# Side-chain changes in a minibinder against a bacterial HPr domain

The site on this bacterial HPr domain-containing protein poses a mixed chemical problem. Exposed leucine and isoleucine side chains lie close to charged residues and to polar loop groups, so a partner has to cover nonpolar surface without stranding hydrogen-bonding groups away from water. The partner here is a helical minibinder of 84 residues. All structures and binding outcomes below are computed, and none is an experimental measurement.

Target sequence: METLNVSKKVMVQNAQGLHARPADLFVKTANRYSSSIEVTKGSETVDGKSILNILTLAAEQGTELEIHAIGDDANEALAALTELFEQGFE

Starting binder sequence: QSFAALLAAGGKLSDEEIEEVAEEAVREIKEAKERIKKAGGTDPKLIKEYRRLHKRWERILWKILDINEDAEEEARKKSKKKKQ

Modelled complex:
Amino acid sequence: METLNVSKKVMVQNAQGLHARPADLFVKTANRYSSSIEVTKGSETVDGKSILNILTLAAEQGTELEIHAIGDDANEALAALTELFEQGFE
Amino acid sequence: QSFAALLAAGGKLSDEEIEEVAEEAVREIKEAKERIKKAGGTDPKLIKEYRRLHKRWERILWKILDINEDAEEEARKKSKKKKQ
Repeated sequence: METLNVSKKVMVQNAQGLHARPADLFVKTANRYSSSIEVTKGSETVDGKSILNILTLAAEQGTELEIHAIGDDANEALAALTELFEQGFE
Repeated sequence: QSFAALLAAGGKLSDEEIEEVAEEAVREIKEAKERIKKAGGTDPKLIKEYRRLHKRWERILWKILDINEDAEEEARKKSKKKKQ
């Protein structure tokens, strides 16, 4: 049984960063997929399905993050999450 | 401004109230992590306290955000039904 393992770098574009509303949208989107989701900022990696973990990153505008998705729907999960960053969580 | 009072309100919290809860949650979690680090990183009592605190805050945040989402959805449904 093979599991997809993909990642992509994204940038926080919105002025207020990953505060409560963008974090909520990120986590709710991630929870639509069965894949495990991790988000890395520098050397810190957190569970992308935990609202508190995402908030603790304190990712400000201009911060580069890496999204890691592992699972059967990892490509779909990664595409959906990347789109949130590209649209600035609007 | 106790969390019990916010939860007991049962209705939509303002964006400012949500951010205030989120900031307090992050503050408490980072303090708990720092206590673990200062104790050498392996104190099982501090690690257990951190895990309990993280779980409690995670539940609070999900509950607050779900309450607001539900209230907004119900308001949209009521607006549509007023035409009848």

In the starting model, binder helix 2 runs from Glu19, at target His19 and Ala20, to Val26, Ile29 and Lys30, over target Leu52, Leu55 and Thr56. On helix 3, His54 and Glu58 meet the target segment from Ser50 to Asn53. Binder Leu61, Trp62 and Leu65 surround target Ile51, while binder Asp66 and Glu69 pair with target Lys28. Each step alters the best design so far, and every changed residue belongs to the binder.

## Step 1: Glu19Leu + Leu65Ile + Asp66Pro

Next to the starting design, this variant is predicted to bind far worse. Leu19 cannot make the glutamate's hydrogen bonds to target His19 and the Ala20 backbone. Ile65 keeps target Asp24 but loses Ile51, and Pro66 gives up the salt bridge to target Lys28. Proline may also distort helix 3. The starting design stays.

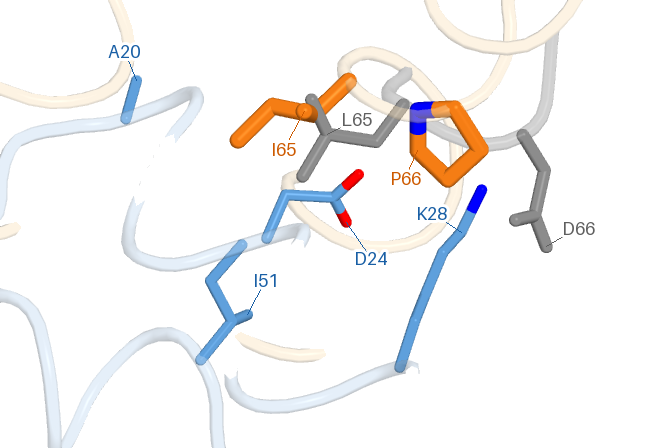
Leu65Ile and Asp66Pro near target Ala20, Asp24, Lys28 and Ile51, with old side chains in gray, new ones in orange and target residues in blue. Here and below, any dashes link polar atoms that lie close in one sampled model; the text counts only contacts that most of the models share.

## Step 2: Glu19Pro + Glu58Tyr + Trp62Tyr

This variant looks like a much worse binder in the prediction, which cannot place it reliably on the target. Pro19 removes the carboxylate at target His19, and Tyr58 removes the one bonded to target Ser50 and the backbone of Ile51 and Leu52. Tyr62 shrinks the ring that lay against target Val27, Lys28 and Ile51. Losing both polar anchors is a plausible cause, and the changes are discarded.

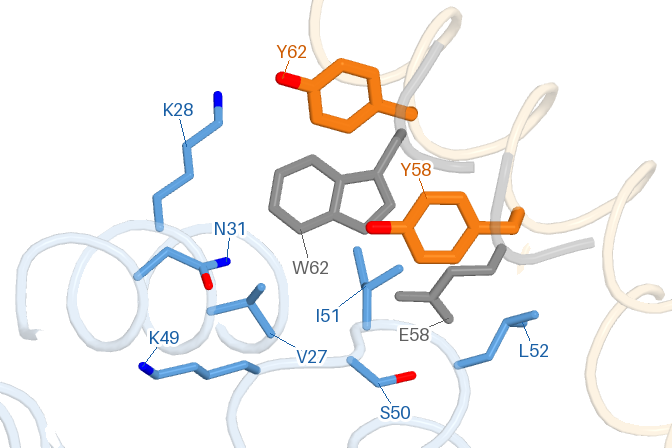
Glu58Tyr and Trp62Tyr, with target Val27, Lys28 and the segment from Lys49 to Leu52.

## Step 3: Glu19Asp + Ile60Phe + Trp62Val

Once these changes are introduced, the modelled interaction strengthens. The shorter Asp19 keeps the hydrogen bonds to target His19 and the Ala20 backbone. Position 60 stays off the interface, and Val62 only grazes target Ile51, giving up the tryptophan's broad contact. Elsewhere, binder Asp15 settles against target Arg21, while binder Leu61 loosens from target Ile51. The contacts do not clearly explain the gain, and no single change can take credit. All three are carried forward.

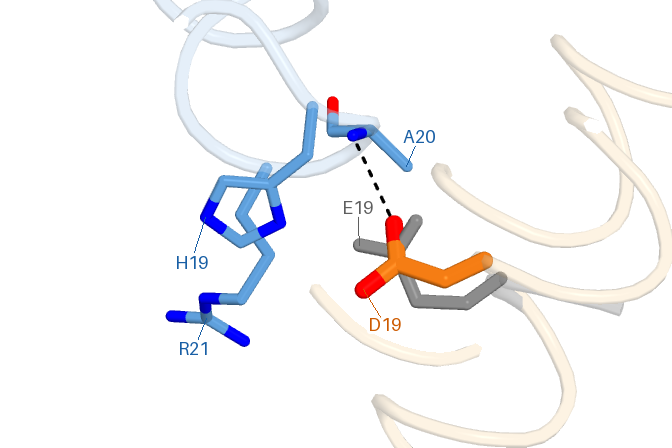
Glu19Asp beside target His19, Ala20 and Arg21.

## Step 4: Ala22Leu + Val62Ala + Asp66Glu

The predicted outcome here is a large loss of affinity. Leu22, on helix 2, extends from target Leu55 to His19 and Ala20, while binder Asp19 loses its close fit against that histidine, which suggests crowding. Ala62 leaves the interface, and Glu66 fails to keep the salt bridge to target Lys28 despite its unchanged charge. Target Arg21 trades binder Asp15 for Glu69. The step 3 design stays.

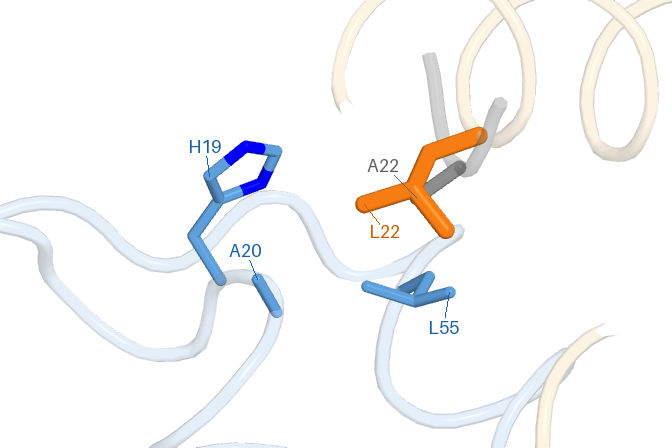
Ala22Leu among target His19, Ala20 and Leu55.

## Step 5: Asp15Ser + Lys30Phe + Lys48Arg

Next to the best design so far, this variant is expected to bind about equally well. Ser15 drops the salt bridge to target Arg21. Phe30 still rests on target Thr56 but cannot hydrogen-bond to its backbone as the lysine did, and position 48 stays away from the target. Both polar links appear dispensable, perhaps because water competes for them. Nothing is carried forward.

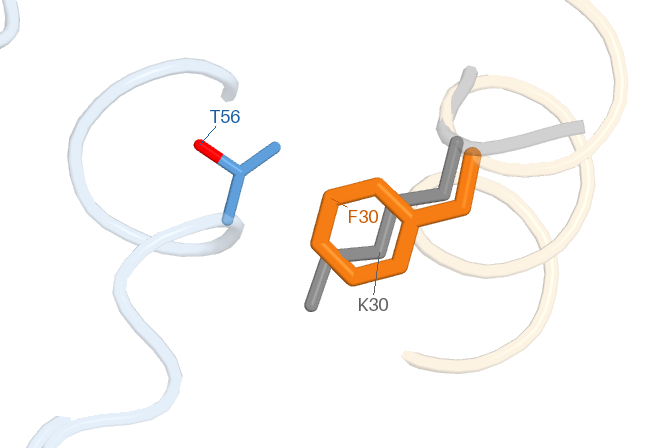
Lys30Phe next to target Thr56.

## Step 6: His54Phe + Glu58Asp + Leu65Tyr

The modelled variant looks like a far weaker binder than the best design so far. Phe54 covers target Leu52 and Asn53 but loses the histidine's hydrogen bond to Asn53. Asp58 still bonds to target Ser50 and the Leu52 backbone, yet misses the Ile51 backbone, probably for lack of reach. Tyr65 adds a bond to the backbone of target Ala20, while binder Lys30 comes away from target Thr56. The added bond does not rescue the set, which is dropped.

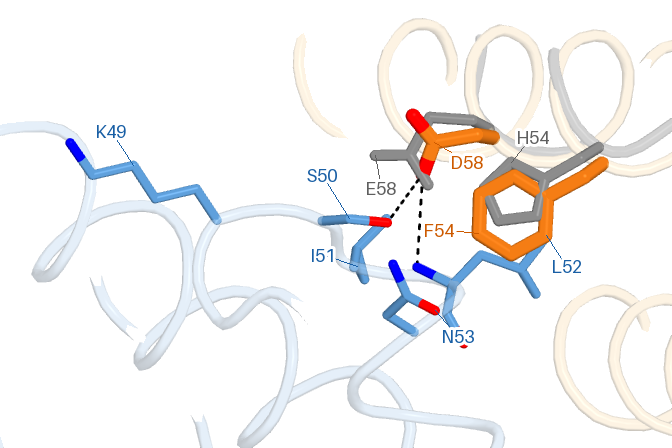
Glu58Asp and His54Phe along target Lys49, Ser50, Ile51, Leu52 and Asn53.

## Step 7: Asp15Glu + Val62Gln + Leu65Ile

With these changes in place, the predicted interaction stays much as it was. Glu15 only brushes target Arg21, without a salt bridge, and Gln62 skims target Ile51 as the valine did. Ile65 shifts from target Ile51 toward Ala20 while keeping Asp24. Its tolerance here suggests that isoleucine was not the main problem in step 1. The step 3 design is retained.

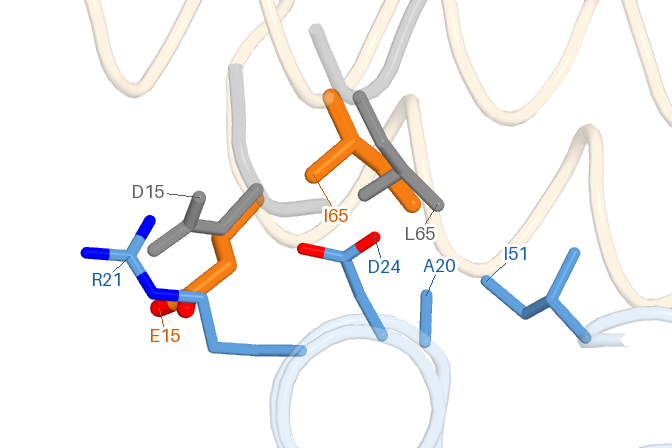
Leu65Ile and Asp15Glu, with target Ala20, Arg21, Asp24 and Ile51.

## Step 8: Lys12Leu + Asp15Ser + Ile64Leu

For this set, the prediction is a gain of affinity. Neither position 12 on helix 1 nor position 64 on helix 3 holds a lasting contact with the target. Ser15 gives up target Arg21 and lightly touches His19, and binder Asn68 now hydrogen-bonds to that arginine. Binder Lys30 and Leu61 loosen from target Thr56 and Leu52, respectively. Asp15Ser brought no gain in the company of step 5, so the leucines may help indirectly, perhaps through helix packing. All three changes are kept.

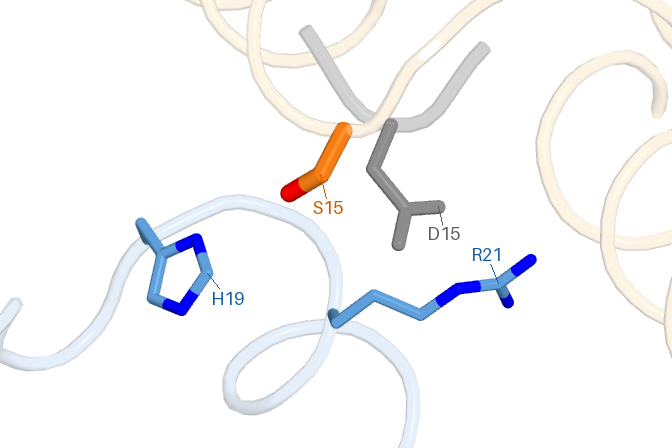
Asp15Ser near target His19 and Arg21.

## Step 9: Glu23Ala + Lys30Phe + Lys33Arg

Compared with the best design so far, this variant has about the same predicted binding. Position 23 makes no lasting contact as either residue. Phe30 lies more fully against target Thr56 than the lysine did, and Arg33 just reaches target Glu44 and Thr56. Extra coverage at this end of helix 2 seems to add little, and the step 8 design stays.

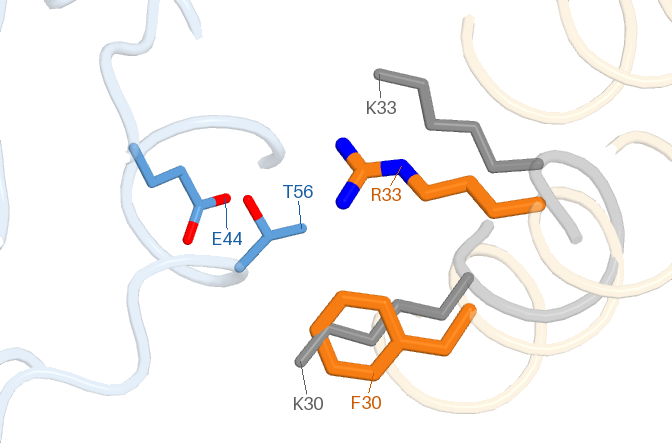
Lys30Phe and Lys33Arg, with target Glu44 and Thr56.

## Step 10: Ala25Gly + His54Trp + Leu61Trp

This variant looks far worse in the model, with no dependable binding arrangement. Binder Ala25 lightly touched target Leu52, His54 bonded to target Asn53, and Leu61 skimmed target Ile51, Leu52 and Leu55. Two tryptophans may overfill the space around that ridge, and glycine may destabilize helix 2. None of the changes is kept.

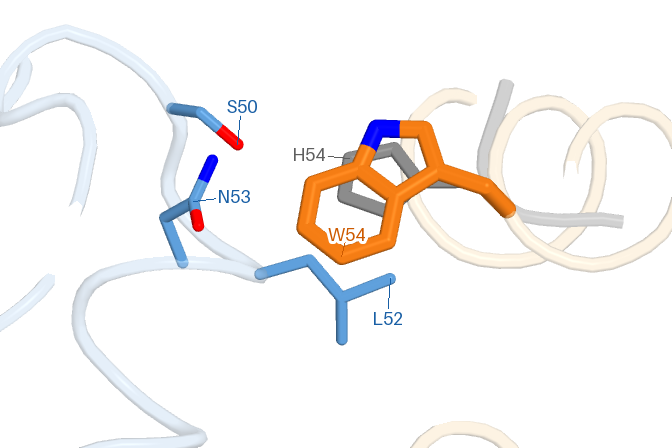
His54Trp beside target Ser50, Leu52 and Asn53.

## Step 11: Phe3Arg + Ile18Leu + Lys33Arg

After these changes, the computed interaction is essentially unaltered. Position 3, on helix 1, stays clear of the target. Leu18 grazes target Arg21 as well as the Ala20 that isoleucine touched. Arg33 forms a new salt bridge with target Glu44, and binder Leu65 regains target Ile51. These additions bring no evident benefit and the variant is set aside.

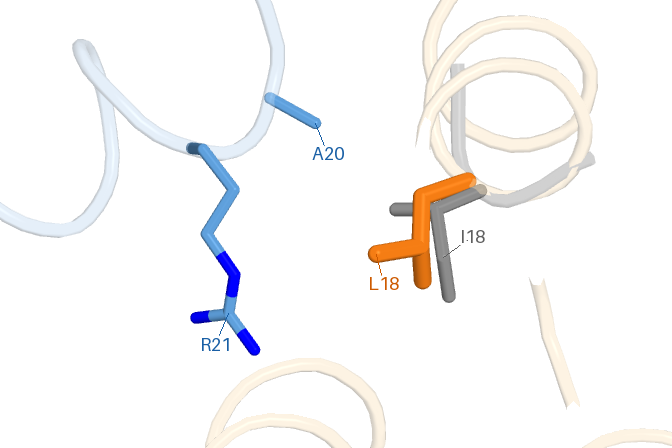
Ile18Leu near target Ala20 and Arg21.

## Step 12: Ala32Ile + Lys33Arg + Lys37Ala

The expected outcome is no appreciable change in affinity. Positions 32 and 37 on helix 2 remain off the interface. Arg33 again pairs with target Glu44 and binder Lys30 returns to target Thr56, while binder Glu69 loses its salt bridge to target Lys28. These shifts may offset one another, or exposed ion pairs may simply be worth little here. The step 8 design stays.

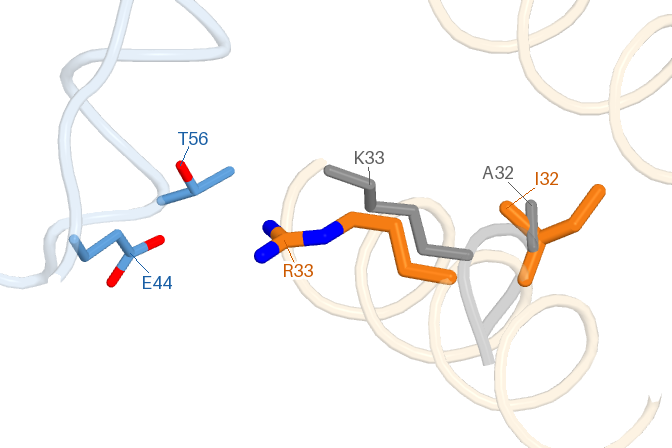
Lys33Arg and Ala32Ile, with target Glu44 and Thr56.

## Step 13: Ala22Leu + Val26Thr + Glu69Asn

Against the best design so far, this variant is predicted to bind much less well. Leu22 keeps target Leu55, but the more polar Thr26 loses it and scarcely reaches target Thr56. Asn69 turns an unfavorable approach to target Asp24 into a hydrogen bond, at the cost of the Lys28 salt bridge. Binder Asp19 loses its fit against target His19 and its bond to the Ala20 backbone. As in step 4, leucine at 22 may be displacing that anchor. The set is discarded.

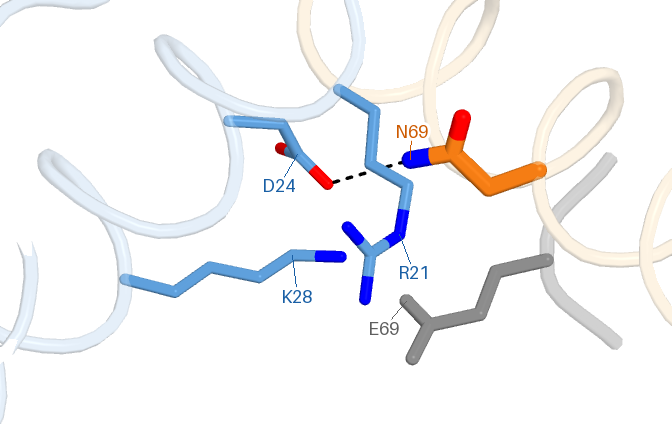
Glu69Asn among target Arg21, Asp24 and Lys28.

## Step 14: Asp19Ala + Glu58Leu + Asp66Asn

By prediction this is a far poorer binder, and its position on the target is uncertain. The changes remove the carboxylates that engaged target His19, the Ser50 to Leu52 segment and Lys28. Alanine and leucine side chains cannot accept hydrogen bonds, and asparagine cannot form a salt bridge. The individual costs cannot be separated, and the step 8 design remains.

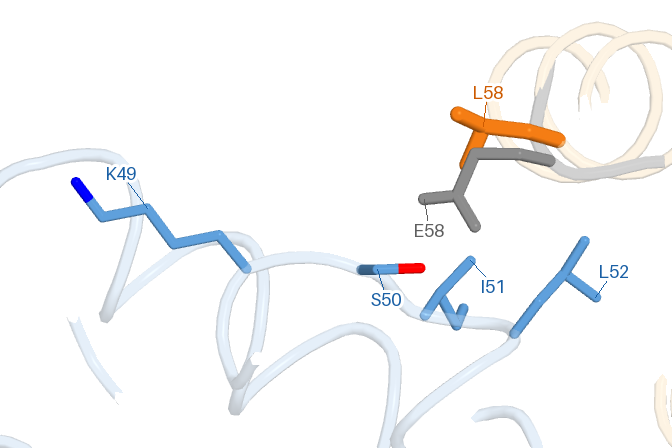
Glu58Leu beside target Lys49, Ser50, Ile51 and Leu52.

## Step 15: Asp19Leu + Ile29Trp + Glu72Asp

Once these changes are made, the modelled interaction weakens sharply. Leu19 loses the hydrogen bonds to target His19 and Ala20. Trp29 spreads from target Leu52 onto Thr56, and Asp72 preserves the salt bridge to target Arg21, although binder Asn68 lets go of it. Since the other two positions keep their partners, the loss at 19 is the likeliest cause. Nothing is carried forward.

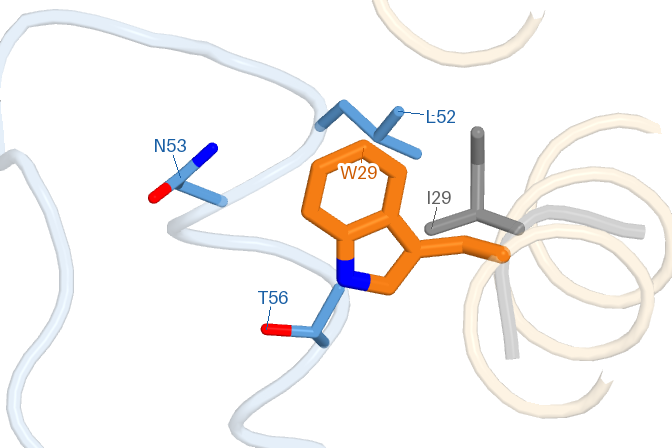
Ile29Trp over target Leu52, Asn53 and Thr56.

## Step 16: Leu61Asn + Val62Ile + Leu65Lys

The prediction for this set is a steep loss of affinity, with no trustworthy docked structure. Binder Leu61 and Val62 lightly covered the area around target Ile51, and Leu65 lay against target Arg21 and Asp24. Isoleucine is a mild change, but Asn61 would put an amide on nonpolar surface and Lys65 a positive charge near the arginine. Either could be costly, and the variant is dropped.

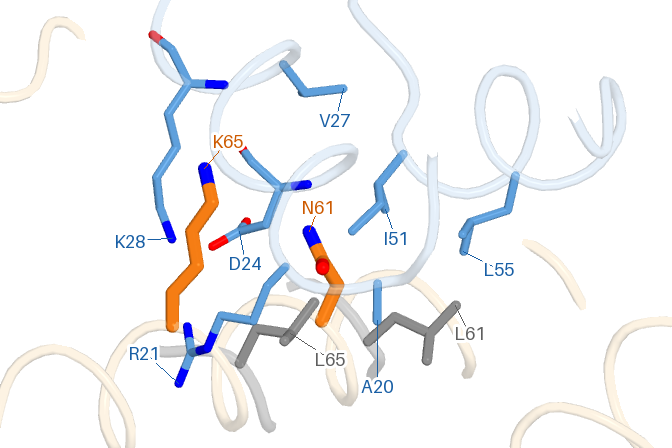
Leu65Lys and Leu61Asn laid onto the earlier design's pose, with target residues including Arg21, Asp24, Ile51 and Leu55.

## Step 17: Asp19Glu + Glu58Ala + Leu61Gln

Next to the best design so far, this variant is expected to bind far worse, and the model cannot settle on a placement. Glutamate at 19 made the same hydrogen bonds as aspartate in the starting design, so suspicion falls on the other changes. Ala58 cannot bond to target Ser50 or the adjoining backbone, and Gln61 brings a polar group toward target Ile51, Leu52 and Leu55. The step 8 design stays.

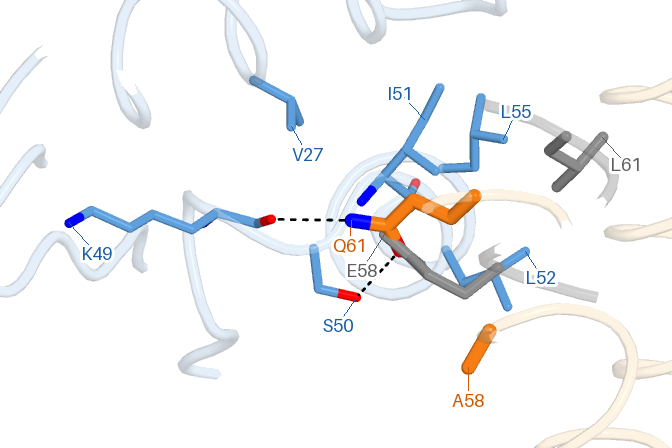
Glu58Ala and Leu61Gln, with target Val27, Lys49, Ser50, Ile51, Leu52 and Leu55.

## Step 18: Asp19Pro + Asp66Ser + Asn68Tyr

The computed complex marks this variant as a much weaker binder. Pro19 loses target His19 and Ala20, and Ser66 loses target Lys28. Tyr68 keeps the hydrogen bond to target Arg21 and also lies against it, but this apparently cannot make up for the two missing carboxylates. The changes are not kept.

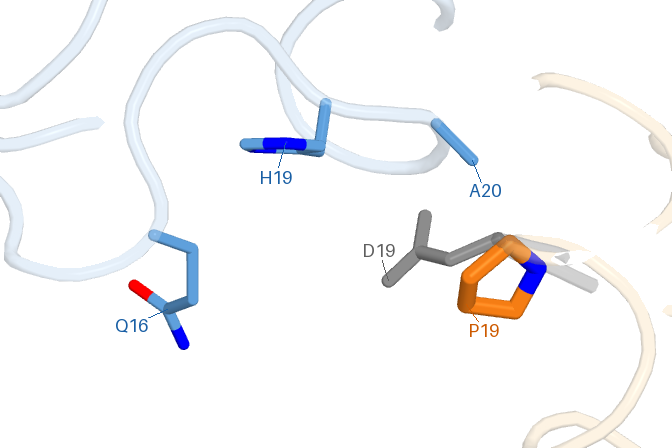
Asp19Pro near target Gln16, His19 and Ala20.

## Step 19: Glu16Arg + Asp19Asn + Leu65Thr

With these changes introduced, the predicted interaction weakens greatly. Position 16 stays off the target. Asn19 still lies against target His19 and bonds to the Ala20 backbone, but the hydrogen bond to the histidine disappears, suggesting that an amide is a poor substitute for the carboxylate. Thr65 bonds to target Asp24 but leaves Arg21, as does binder Asn68. This set is also discarded.

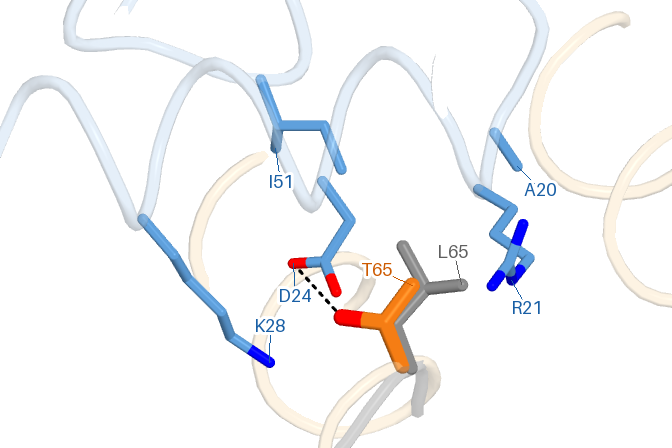
Leu65Thr among target Ala20, Arg21, Asp24, Lys28 and Ile51.

## The final design and what the target wants

The best design overall is that of step 8, carrying Lys12Leu + Asp15Ser + Glu19Asp + Ile60Phe + Trp62Val + Ile64Leu. It is predicted to bind better than the start, and its interface is modelled with confidence.

Final binder sequence: QSFAALLAAGGLLSSEEIDEVAEEAVREIKEAKERIKKAGGTDPKLIKEYRRLHKRWERFLVKLLDINEDAEEEARKKSKKKKQ

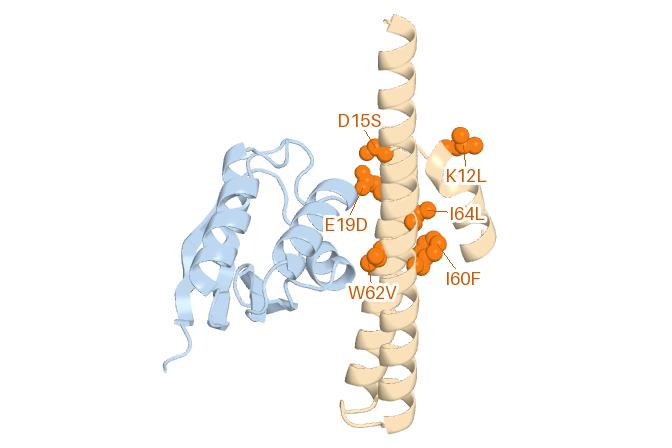
The whole final complex, with the target in pale blue, the binder in pale orange and the side chains that differ from the start as orange spheres.

Because changes always came in groups, preferences at single positions are inferences. The predictions chiefly favor two carboxylates on the binder. One is Asp19, bonded to target His19 and the Ala20 backbone, where glutamate makes the same bonds. The other is Glu58, long enough to engage target Ser50 and the backbone of both Ile51 and Leu52. Every variant that removed either carboxylate, or shortened Glu58, fares far worse.

Around these anchors, the predictions favor modest nonpolar side chains: a small Ala22, with Val26, Ile29 and Leu61, over target Ile51, Leu52, Leu55 and Thr56, and leucine or isoleucine at 65. They also favor keeping binder His54 at target Asn53 and binder Asp66 at target Lys28. Binder Asn68, Glu69 and Glu72 complete the polar edge at target Arg21 and Lys28. Binder positions 15, 30 and 33 tolerate variety, and 62 needs no large ring.

The modelled results argue against prolines at the interface, extra bulk at 22, large aromatics at 54, 58 or 61, and polar replacements at 26, 61 or 65. Added contacts at the margins do not compensate, in these predictions, for a disturbed anchor.